Design review of a nanobody against ribonuclease P protein

The target is the ribonuclease P protein component from Hyphomicrobiales.

Target sequence: MNKPKQILRLRKRAEFLALRNGEKRRGPLFLLEVRERTEEESQTAKIGEKPRAGFTVTKKNGNAVIRNRIRRRLREAVRCHAGRDMAPSTDYVIVAREQALTAPFSRLTEELSRRIKAKGERRGDGKRRTERPESGPVNGK

Starting nanobody, numbered sequentially rather than by an antibody scheme: QLQLVESGGGLVQAGGSMRLSCAASRNTYDYSMGWHRQAPGKQRELVAKIGYINPRYADSVKGRFTISRDNTKNTVYLQMNSLKVEDTAVYYCAAYDYRDDKTYWGQGTQVTVSS

The predicted pose of the binder on its target:
Amino acid sequence: MNKPKQILRLRKRAEFLALRNGEKRRGPLFLLEVRERTEEESQTAKIGEKPRAGFTVTKKNGNAVIRNRIRRRLREAVRCHAGRDMAPSTDYVIVAREQALTAPFSRLTEELSRRIKAKGERRGDGKRRTERPESGPVNGK
Amino acid sequence: QLQLVESGGGLVQAGGSMRLSCAASRNTYDYSMGWHRQAPGKQRELVAKIGYINPRYADSVKGRFTISRDNTKNTVYLQMNSLKVEDTAVYYCAAYDYRDDKTYWGQGTQVTVSS
């Protein structure tokens, strides 16, 4: 029995800026930025291990109408499809490319799922990341 | 239904090393994986966990134990070095699902550290 698939949203500028130091996964329709939160960040935001998603659509992608359409397509793709593949305690920012407007919706969801589930991206022990482990200061706070 | 099977336990001398493995019945990329242990007469306690890539450890095992996962093999490992008699316990693999707040447990594997 599975619970609702609601993916929390990144809303604050600081949350988006933290992703600048995260892993980047490039695709034809978007750039995906990925960053695991510290325990302290999750506790402060009171979100447990739920993933969060944010969407960046810059002015180079078109006027406000076009940009809002791209955002809606990306939100729907995450909400209904690709979001179920997100890792715990992890923030994702999807930076749109102009092709995100016109690509078939099924292709958009498939590409998002592929990049979210990136094969062999790490061994899960944190040793390949440049970011320091958060072992000491996050114990229960 | 996610199933977890631990292996690698046994008898080891103090100061020795041992590696535990936890095989999952499917990909656990979207689960927070962890190891817990329960010594006789004590409550089960968290030893190590890993959500995406950053591990967390109980203070009692920091610097001695390393959790890792290989998503291509659906397997989570616990490398235990510099073992102490106090590490003697049944070790359980756990998978936490943030979507429904459920934890799946393995059957456990015994680790015994002799002096």
């Amino acid at each position: 029995m599975n619970k609702p698939k609601q993916i929390l949203r990144l809303r604050k500028r600081a949350e988006f800026l933290a992703l600048r130091n995260g892993e980047k996964r490039r695709g034809p329709l978007f750039l995906l930025e990925v960053r695991e939160r510290t325990e302290e960040e999750s506790q402060t935001a009171k979100i447990g291990e739920k993933p969060r998603a944010g969407f960046t659509v810059t002015k180079k992608n078109g006027n406000a109408v076009i940009r809002n359409r791209i955002r809606r397509r990306l939100r729907e793709a995450v909400r209904c499809h690709a979001g179920r593949d997100m890792a715990p305690s992890t923030d994702y920012v999807i930076v749109a490319r102009e092709q995100a407007l016109t690509a078939p919706f099924s292709r958009l969801t498939e590409e998002l799922s592929r990049r979210i589930k990136a094969k062999g991206e790490r061994r899960g022990d944190g040793k390949r990341r440049t970011e320091r482990p958060e072992s000491g200061p996050v114990n229960g706070k | 239904q996610l199933q977890l099977v631990e292996s690698g336990g046994g008898l080891v001398q103090a100061g020795g090393s041992m590696r535990l493995s936890c095989a999952a019945s499917r990909n656990t990329y979207d689960y927070s994986m962890g190891w817990h242990r329960q010594a006789p007469g004590k409550q089960r306690e968290l030893v190590a966990k890993i959500g995406y890539i950053n591990p967390r450890y109980a203070d009692s095992v920091k610097g001695r134990f390393t959790i890792s996962r290989d998503n291509t093999k659906n397997t989570v490992y616990l490398q235990m070095n510099s073992l102490k008699v106090e590490d003697t316990a049944v070790y359980y693999c756990a998978a936490y699902d943030y979507r429904d707040d459920k934890t799946y447990w393995g059957q456990g594997t015994q680790v015994t550290v002799s002096s």

All structures and outcomes here are computed predictions, and none rests on a measured affinity.

The first mutant is G51R, in the binder's CDR2, where the glycine only grazes target E36 and P88. The result is a large predicted loss against the starting design, which remains the incumbent. No reliable binding pose emerges. Arginine might seem a natural partner for the nearby glutamate, but the site may lack room for it, or the loop may need glycine's flexibility.

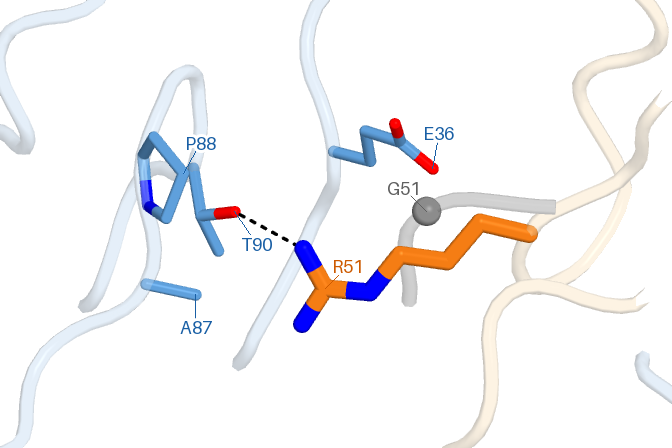
G51R is shown with the old residue in gray, the new side chain in orange, and target E36, A87, P88 and T90 in blue. Each close-up shows one of several predicted models, with close polar atoms joined by dashes; the description keeps to bonds found in a majority of the models.

N54R replaces a CDR2 asparagine that lies against target E36 and hydrogen bonds to it through both backbone and side chain. Predicted binding is much weaker, and the binder cannot be placed with confidence. A complementary charge is apparently not enough, perhaps because arginine is too long for this close approach.

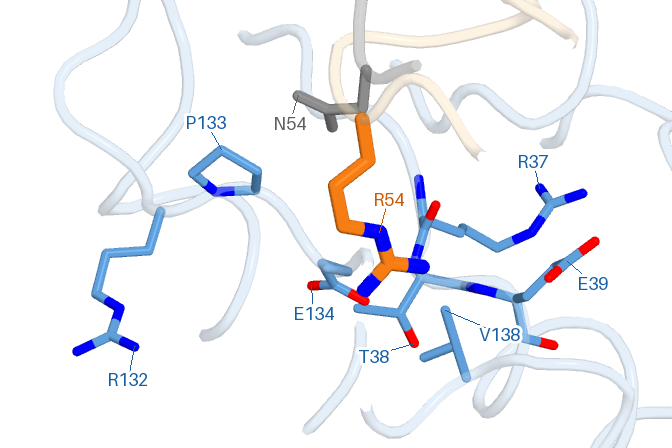
N54R is laid onto the incumbent's pose, with target R37, T38, E39, R132, P133 and E134.

Y98W+R99L alters the binder's CDR3. Y98 rests against target E49, K50, P51 and P88 and hydrogen bonds to the backbone of M86, while binder R99 bonds to the backbone of target R84. This mutant scores far below the incumbent and has no dependable pose. Leucine cannot make arginine's side-chain hydrogen bonds, which may matter, but the effects of the two changes cannot be separated here.

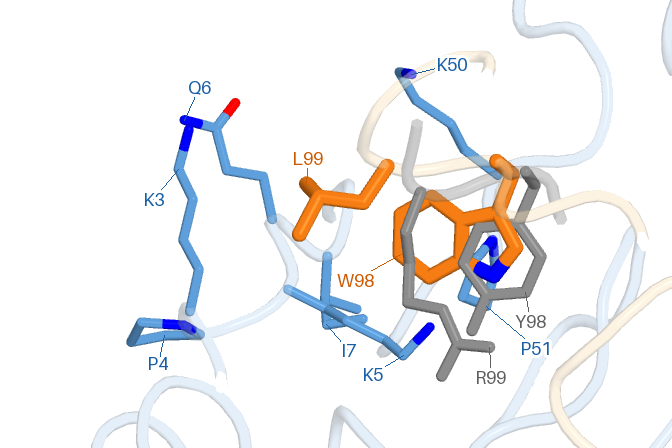
Y98W+R99L is shown with target K3 through I7, K50 and P51.

G51K+R99W puts lysine at the binder glycine beside target E36 and P88, and tryptophan in place of the arginine that bonds to the backbone of target R84. The pair is predicted to bind far worse, with no convincing complex. Crowding in CDR2, loss of the CDR3 arginine, or both could be responsible.

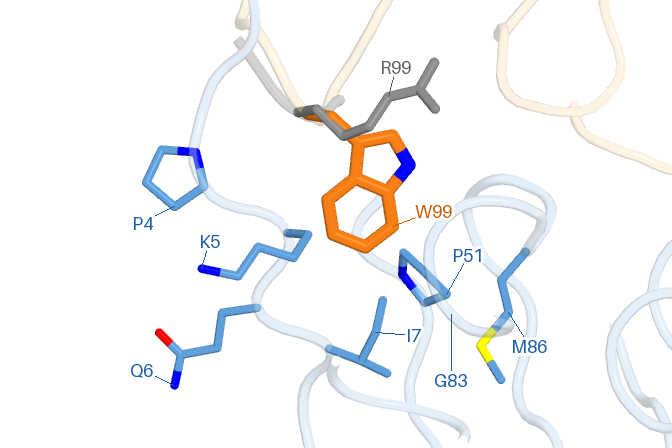
R99W, from G51K+R99W, is laid onto the incumbent's pose near target P4 through I7, P51, G83 and M86.

I50L exchanges one isomer for another at a CDR2 position with no consistent target contact. Predicted affinity is much lower, and the pose becomes uncertain. The contacts do not explain this, though isoleucine's branching might help shape the loop from within.

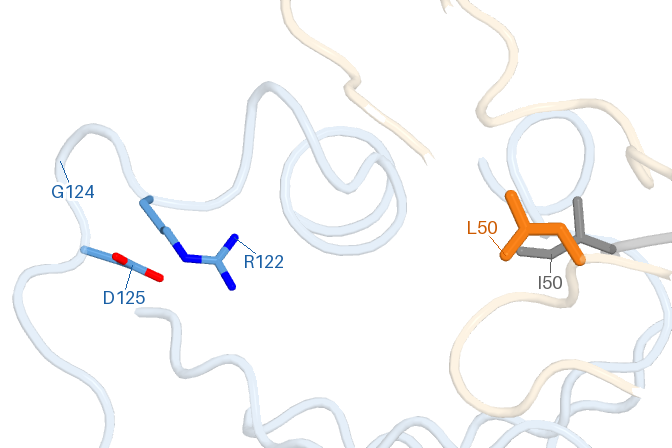
I50L is shown with target R122, G124 and D125.

N54A shortens the binder asparagine that packs against and hydrogen bonds to target E36. It brings a large predicted loss and leaves no trustworthy pose. Alanine can still make backbone hydrogen bonds, so the side chain probably contributes something, whether bulk or polarity, that a methyl group cannot supply.

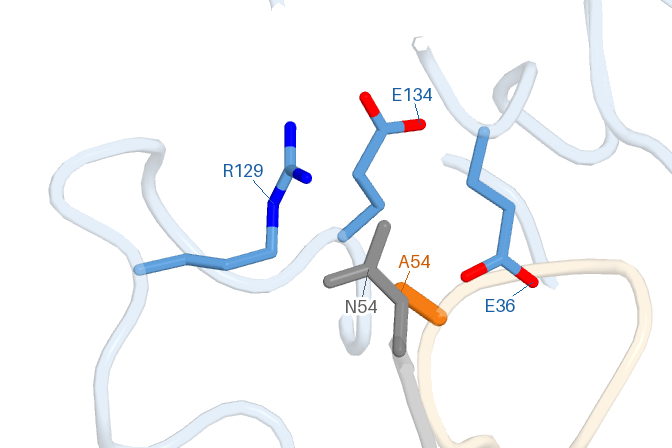
N54A is laid onto the incumbent's pose, with target E36, R129 and E134.

I53V+R56G trims two CDR2 residues. I53 makes a backbone hydrogen bond to target E36, and binder R56 lies along target E39 in a salt bridge. Together the changes score far below the incumbent, and no clear binding mode appears. Removing the salt bridge is a plausible cause, although the valine or a looser backbone could also contribute.

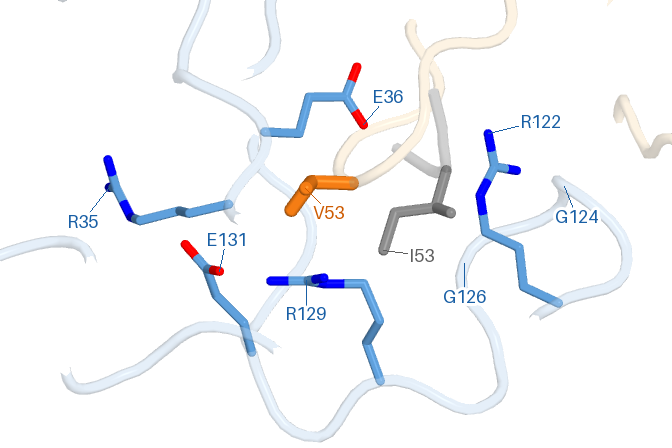
I53V, from I53V+R56G, is laid onto the incumbent's pose, with target residues including R35, E36, R122 and R129.

K49Y puts an aromatic ring where the binder's lysine forms a salt bridge with target E49. It is predicted to bind worse, so the starting design stays the incumbent. The binder adopts a different pose, in which the tyrosine only brushes target K60 and E98. This suggests that the charge pair helps set the binder's orientation.

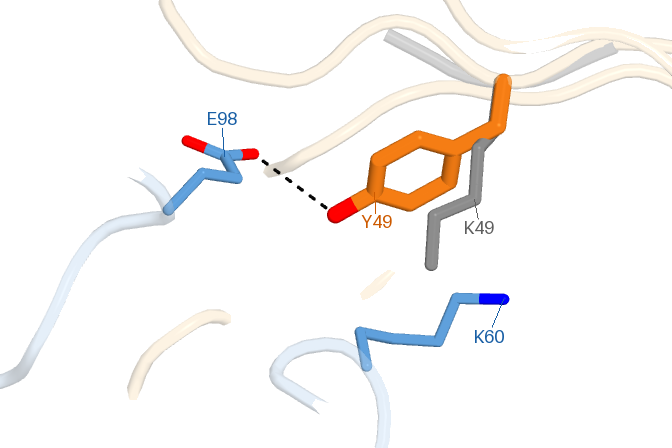
K49Y is shown with the old binder laid onto the new pose, beside target K60 and E98.

N54L places a nonpolar side chain of similar size at the binder asparagine that hydrogen bonds to and rests on target E36. The outcome is a predicted gain, and this mutant becomes the incumbent. In a shifted pose, leucine keeps the backbone hydrogen bond and the packing against E36, while the side-chain hydrogen bond disappears. Taken with alanine and arginine, this suggests that the position needs a medium-sized side chain to lie against the glutamate, and that fit matters more than polarity.

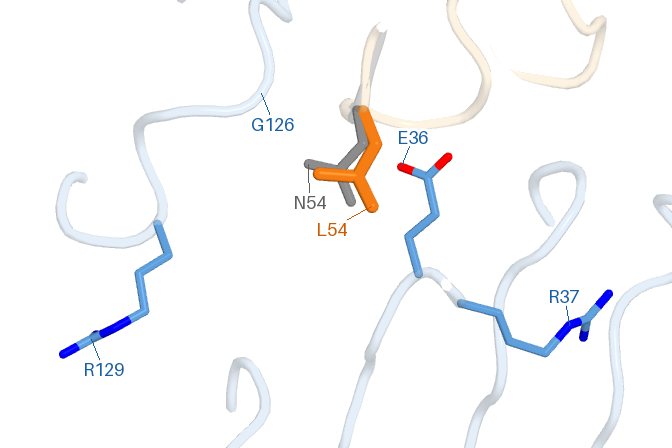
N54L is shown with target E36, R37, G126 and R129.

I53T+P55H is built on the N54L design. Binder I53 bonds to target E36 through its backbone, and binder P55 has no lasting target contact. Predicted affinity is about the same, and neither change is kept. The pose shifts, and threonine retains the backbone bond while adding a side-chain hydrogen bond to E36; histidine finds no steady partner. Elsewhere, binder L54 and Y98 gain packing against target T38 and Q6 respectively, and binder R99 bonds to the backbone of target M86. However, binder Y29 loses its hydrogen bond and packing with target D85, and binder S32 comes off target P88. These exchanges may simply cancel.

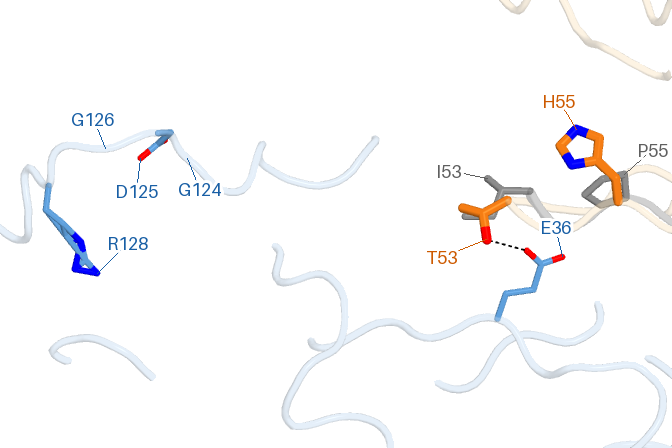
I53T+P55H is shown with target E36, G124, D125, G126 and R128.

G51R is now made in the N54L background, where the binder's glycine still lightly touches target E36 and P88. Predicted binding is far weaker than the incumbent's, again without a credible pose. The intolerance seems to hold whether binder position 54 is asparagine or leucine.

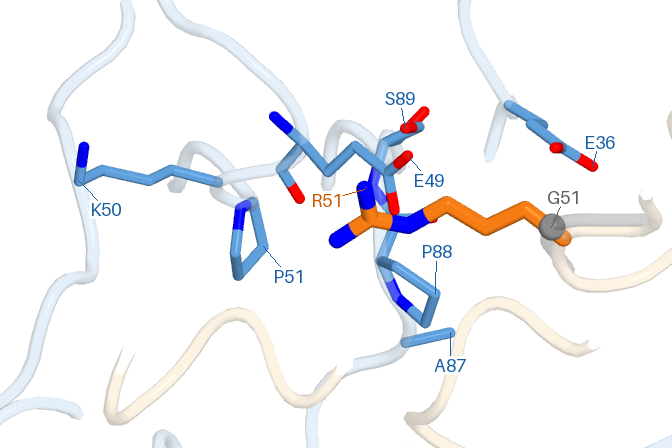
G51R is laid onto the N54L design's pose, with target E36, E49 through P51, and A87 through S89.

Y29K changes a CDR1 tyrosine that, in the incumbent's pose, sits against target D85, K117 and K119 and hydrogen bonds to the backbone of D85. This mutant scores far below the incumbent. The pose moves, leaving the lysine in only glancing contact with target A87, P88 and K117. It probably lacks the ring's broad packing surface, and its charge may be unwelcome beside the target's lysines.

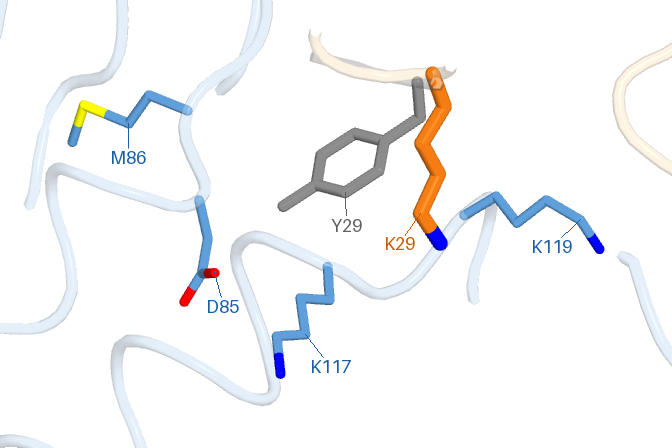
Y29K is shown with target D85, M86, K117 and K119.

Y52V replaces a CDR2 tyrosine that hydrogen bonds to target R25, packs against V34, E36 and A87, and bonds to E36 through its own backbone. Predicted affinity is higher, making Y52V+N54L the incumbent. Valine keeps the backbone bond and the packing at E36 but gives up the ring's other contacts. As the pose adjusts, binder L54 reaches target T38, and binder S32 loses its packing against target P88. One possible reason for the gain is that a compact, beta-branched residue, which favors an extended backbone, settles more easily against the target strand carrying E36.

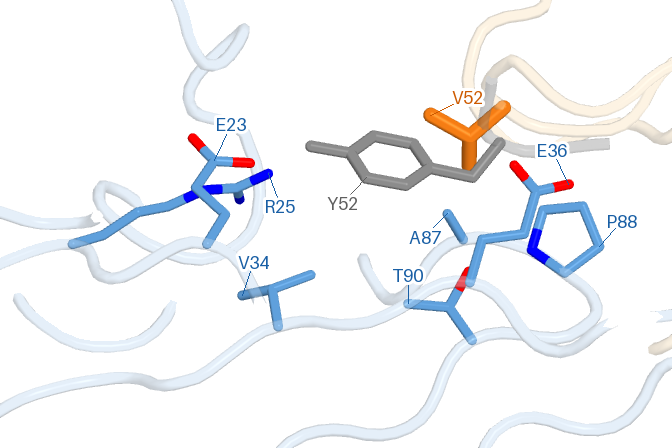
Y52V is shown with target E23, R25, V34, E36, A87, P88 and T90.

G51D introduces an acid at the binder glycine, which now just skims target E36. A large predicted loss follows, with no well-defined complex. Repulsion from the glutamate could contribute, but arginine also fares badly here. A need for glycine's small size or backbone freedom would better account for all the substitutions at this position.

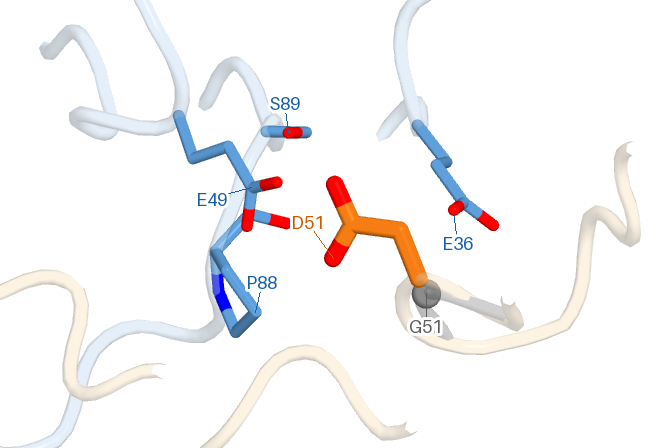
G51D is laid onto the incumbent's pose, with target E36, E49, P88 and S89.

D30T+Y98W combines changes in CDR1 and CDR3. Binder D30 has only marginal contact with target M86, A87 and P88. Binder Y98 lies against target E49, K50, P51, M86 and P88 and hydrogen bonds to the M86 backbone. The mutant is predicted to bind better, and both changes join the incumbent.

In the shifted pose, threonine rests on target D85, where aspartate would presumably be repelled. Tryptophan keeps the hydrogen bond and the packing with target P51, M86 and P88, and trades E49 and K50 for Q6, I7 and R84, so its larger ring may cover this patch of the target more fully. Binder S32 regains target P88, while binder Y29 loses its bond to the backbone of target D85. Neither change can be credited alone. Still, tryptophan is tolerated here, which casts suspicion on R99L in the earlier pair, although the backgrounds differ.

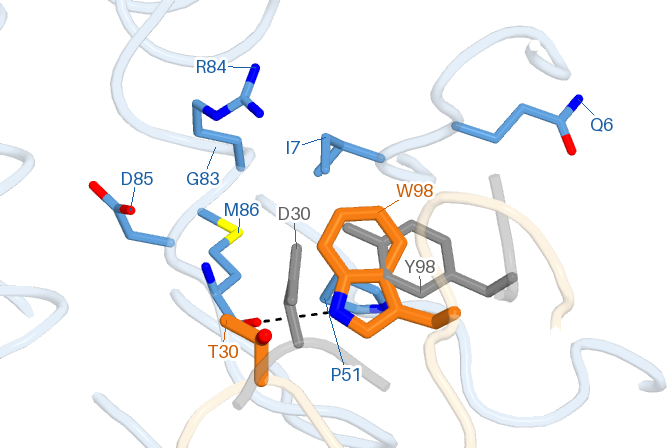
D30T+Y98W is shown with target Q6, I7, P51 and G83 through M86.

The best design overall is D30T+Y52V+N54L+Y98W. Its interface is confidently modelled, and its predicted binding is far stronger than that of the starting nanobody.

Final sequence: QLQLVESGGGLVQAGGSMRLSCAASRNTYTYSMGWHRQAPGKQRELVAKIGVILPRYADSVKGRFTISRDNTKNTVYLQMNSLKVEDTAVYYCAAYDWRDDKTYWGQGTQVTVSS

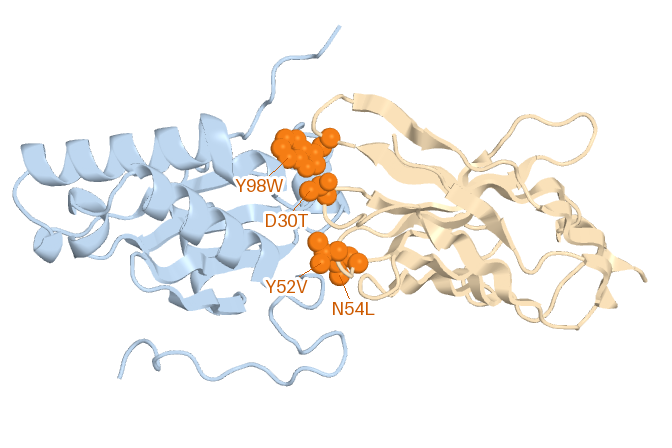
The final complex is shown with the target in pale blue, the binder in pale orange, and the side chains of D30T+Y52V+N54L+Y98W as orange spheres.

The predictions favor a binder that holds target E36 through the backbone of CDR2 positions 52 to 54, with a compact valine at 52 and a medium-sized leucine at 54, which also reaches target T38. Positive charge suits binder positions 49 and 56, where it pairs with target E49 and E39, though R56 is changed only alongside another residue. Binder S32 and Y96 also meet target E49, but neither is varied.

In the other loops, the favored design has an aromatic ring at binder position 29 against target K117, and retains arginine at 99 for a hydrogen bond to the backbone of target R84 despite their like charges. It also carries, supported only as a pair, a small neutral residue at binder position 30 against target D85 and a large aromatic at 98 that bonds to the backbone of target M86.

The predictions argue against replacing binder G51 with a residue of either charge, swapping I50 for leucine, putting alanine or arginine at 54, placing lysine at 29, or giving up the salt bridges. Around target E36, they favor backbone hydrogen bonds and a close fit over added positive charge.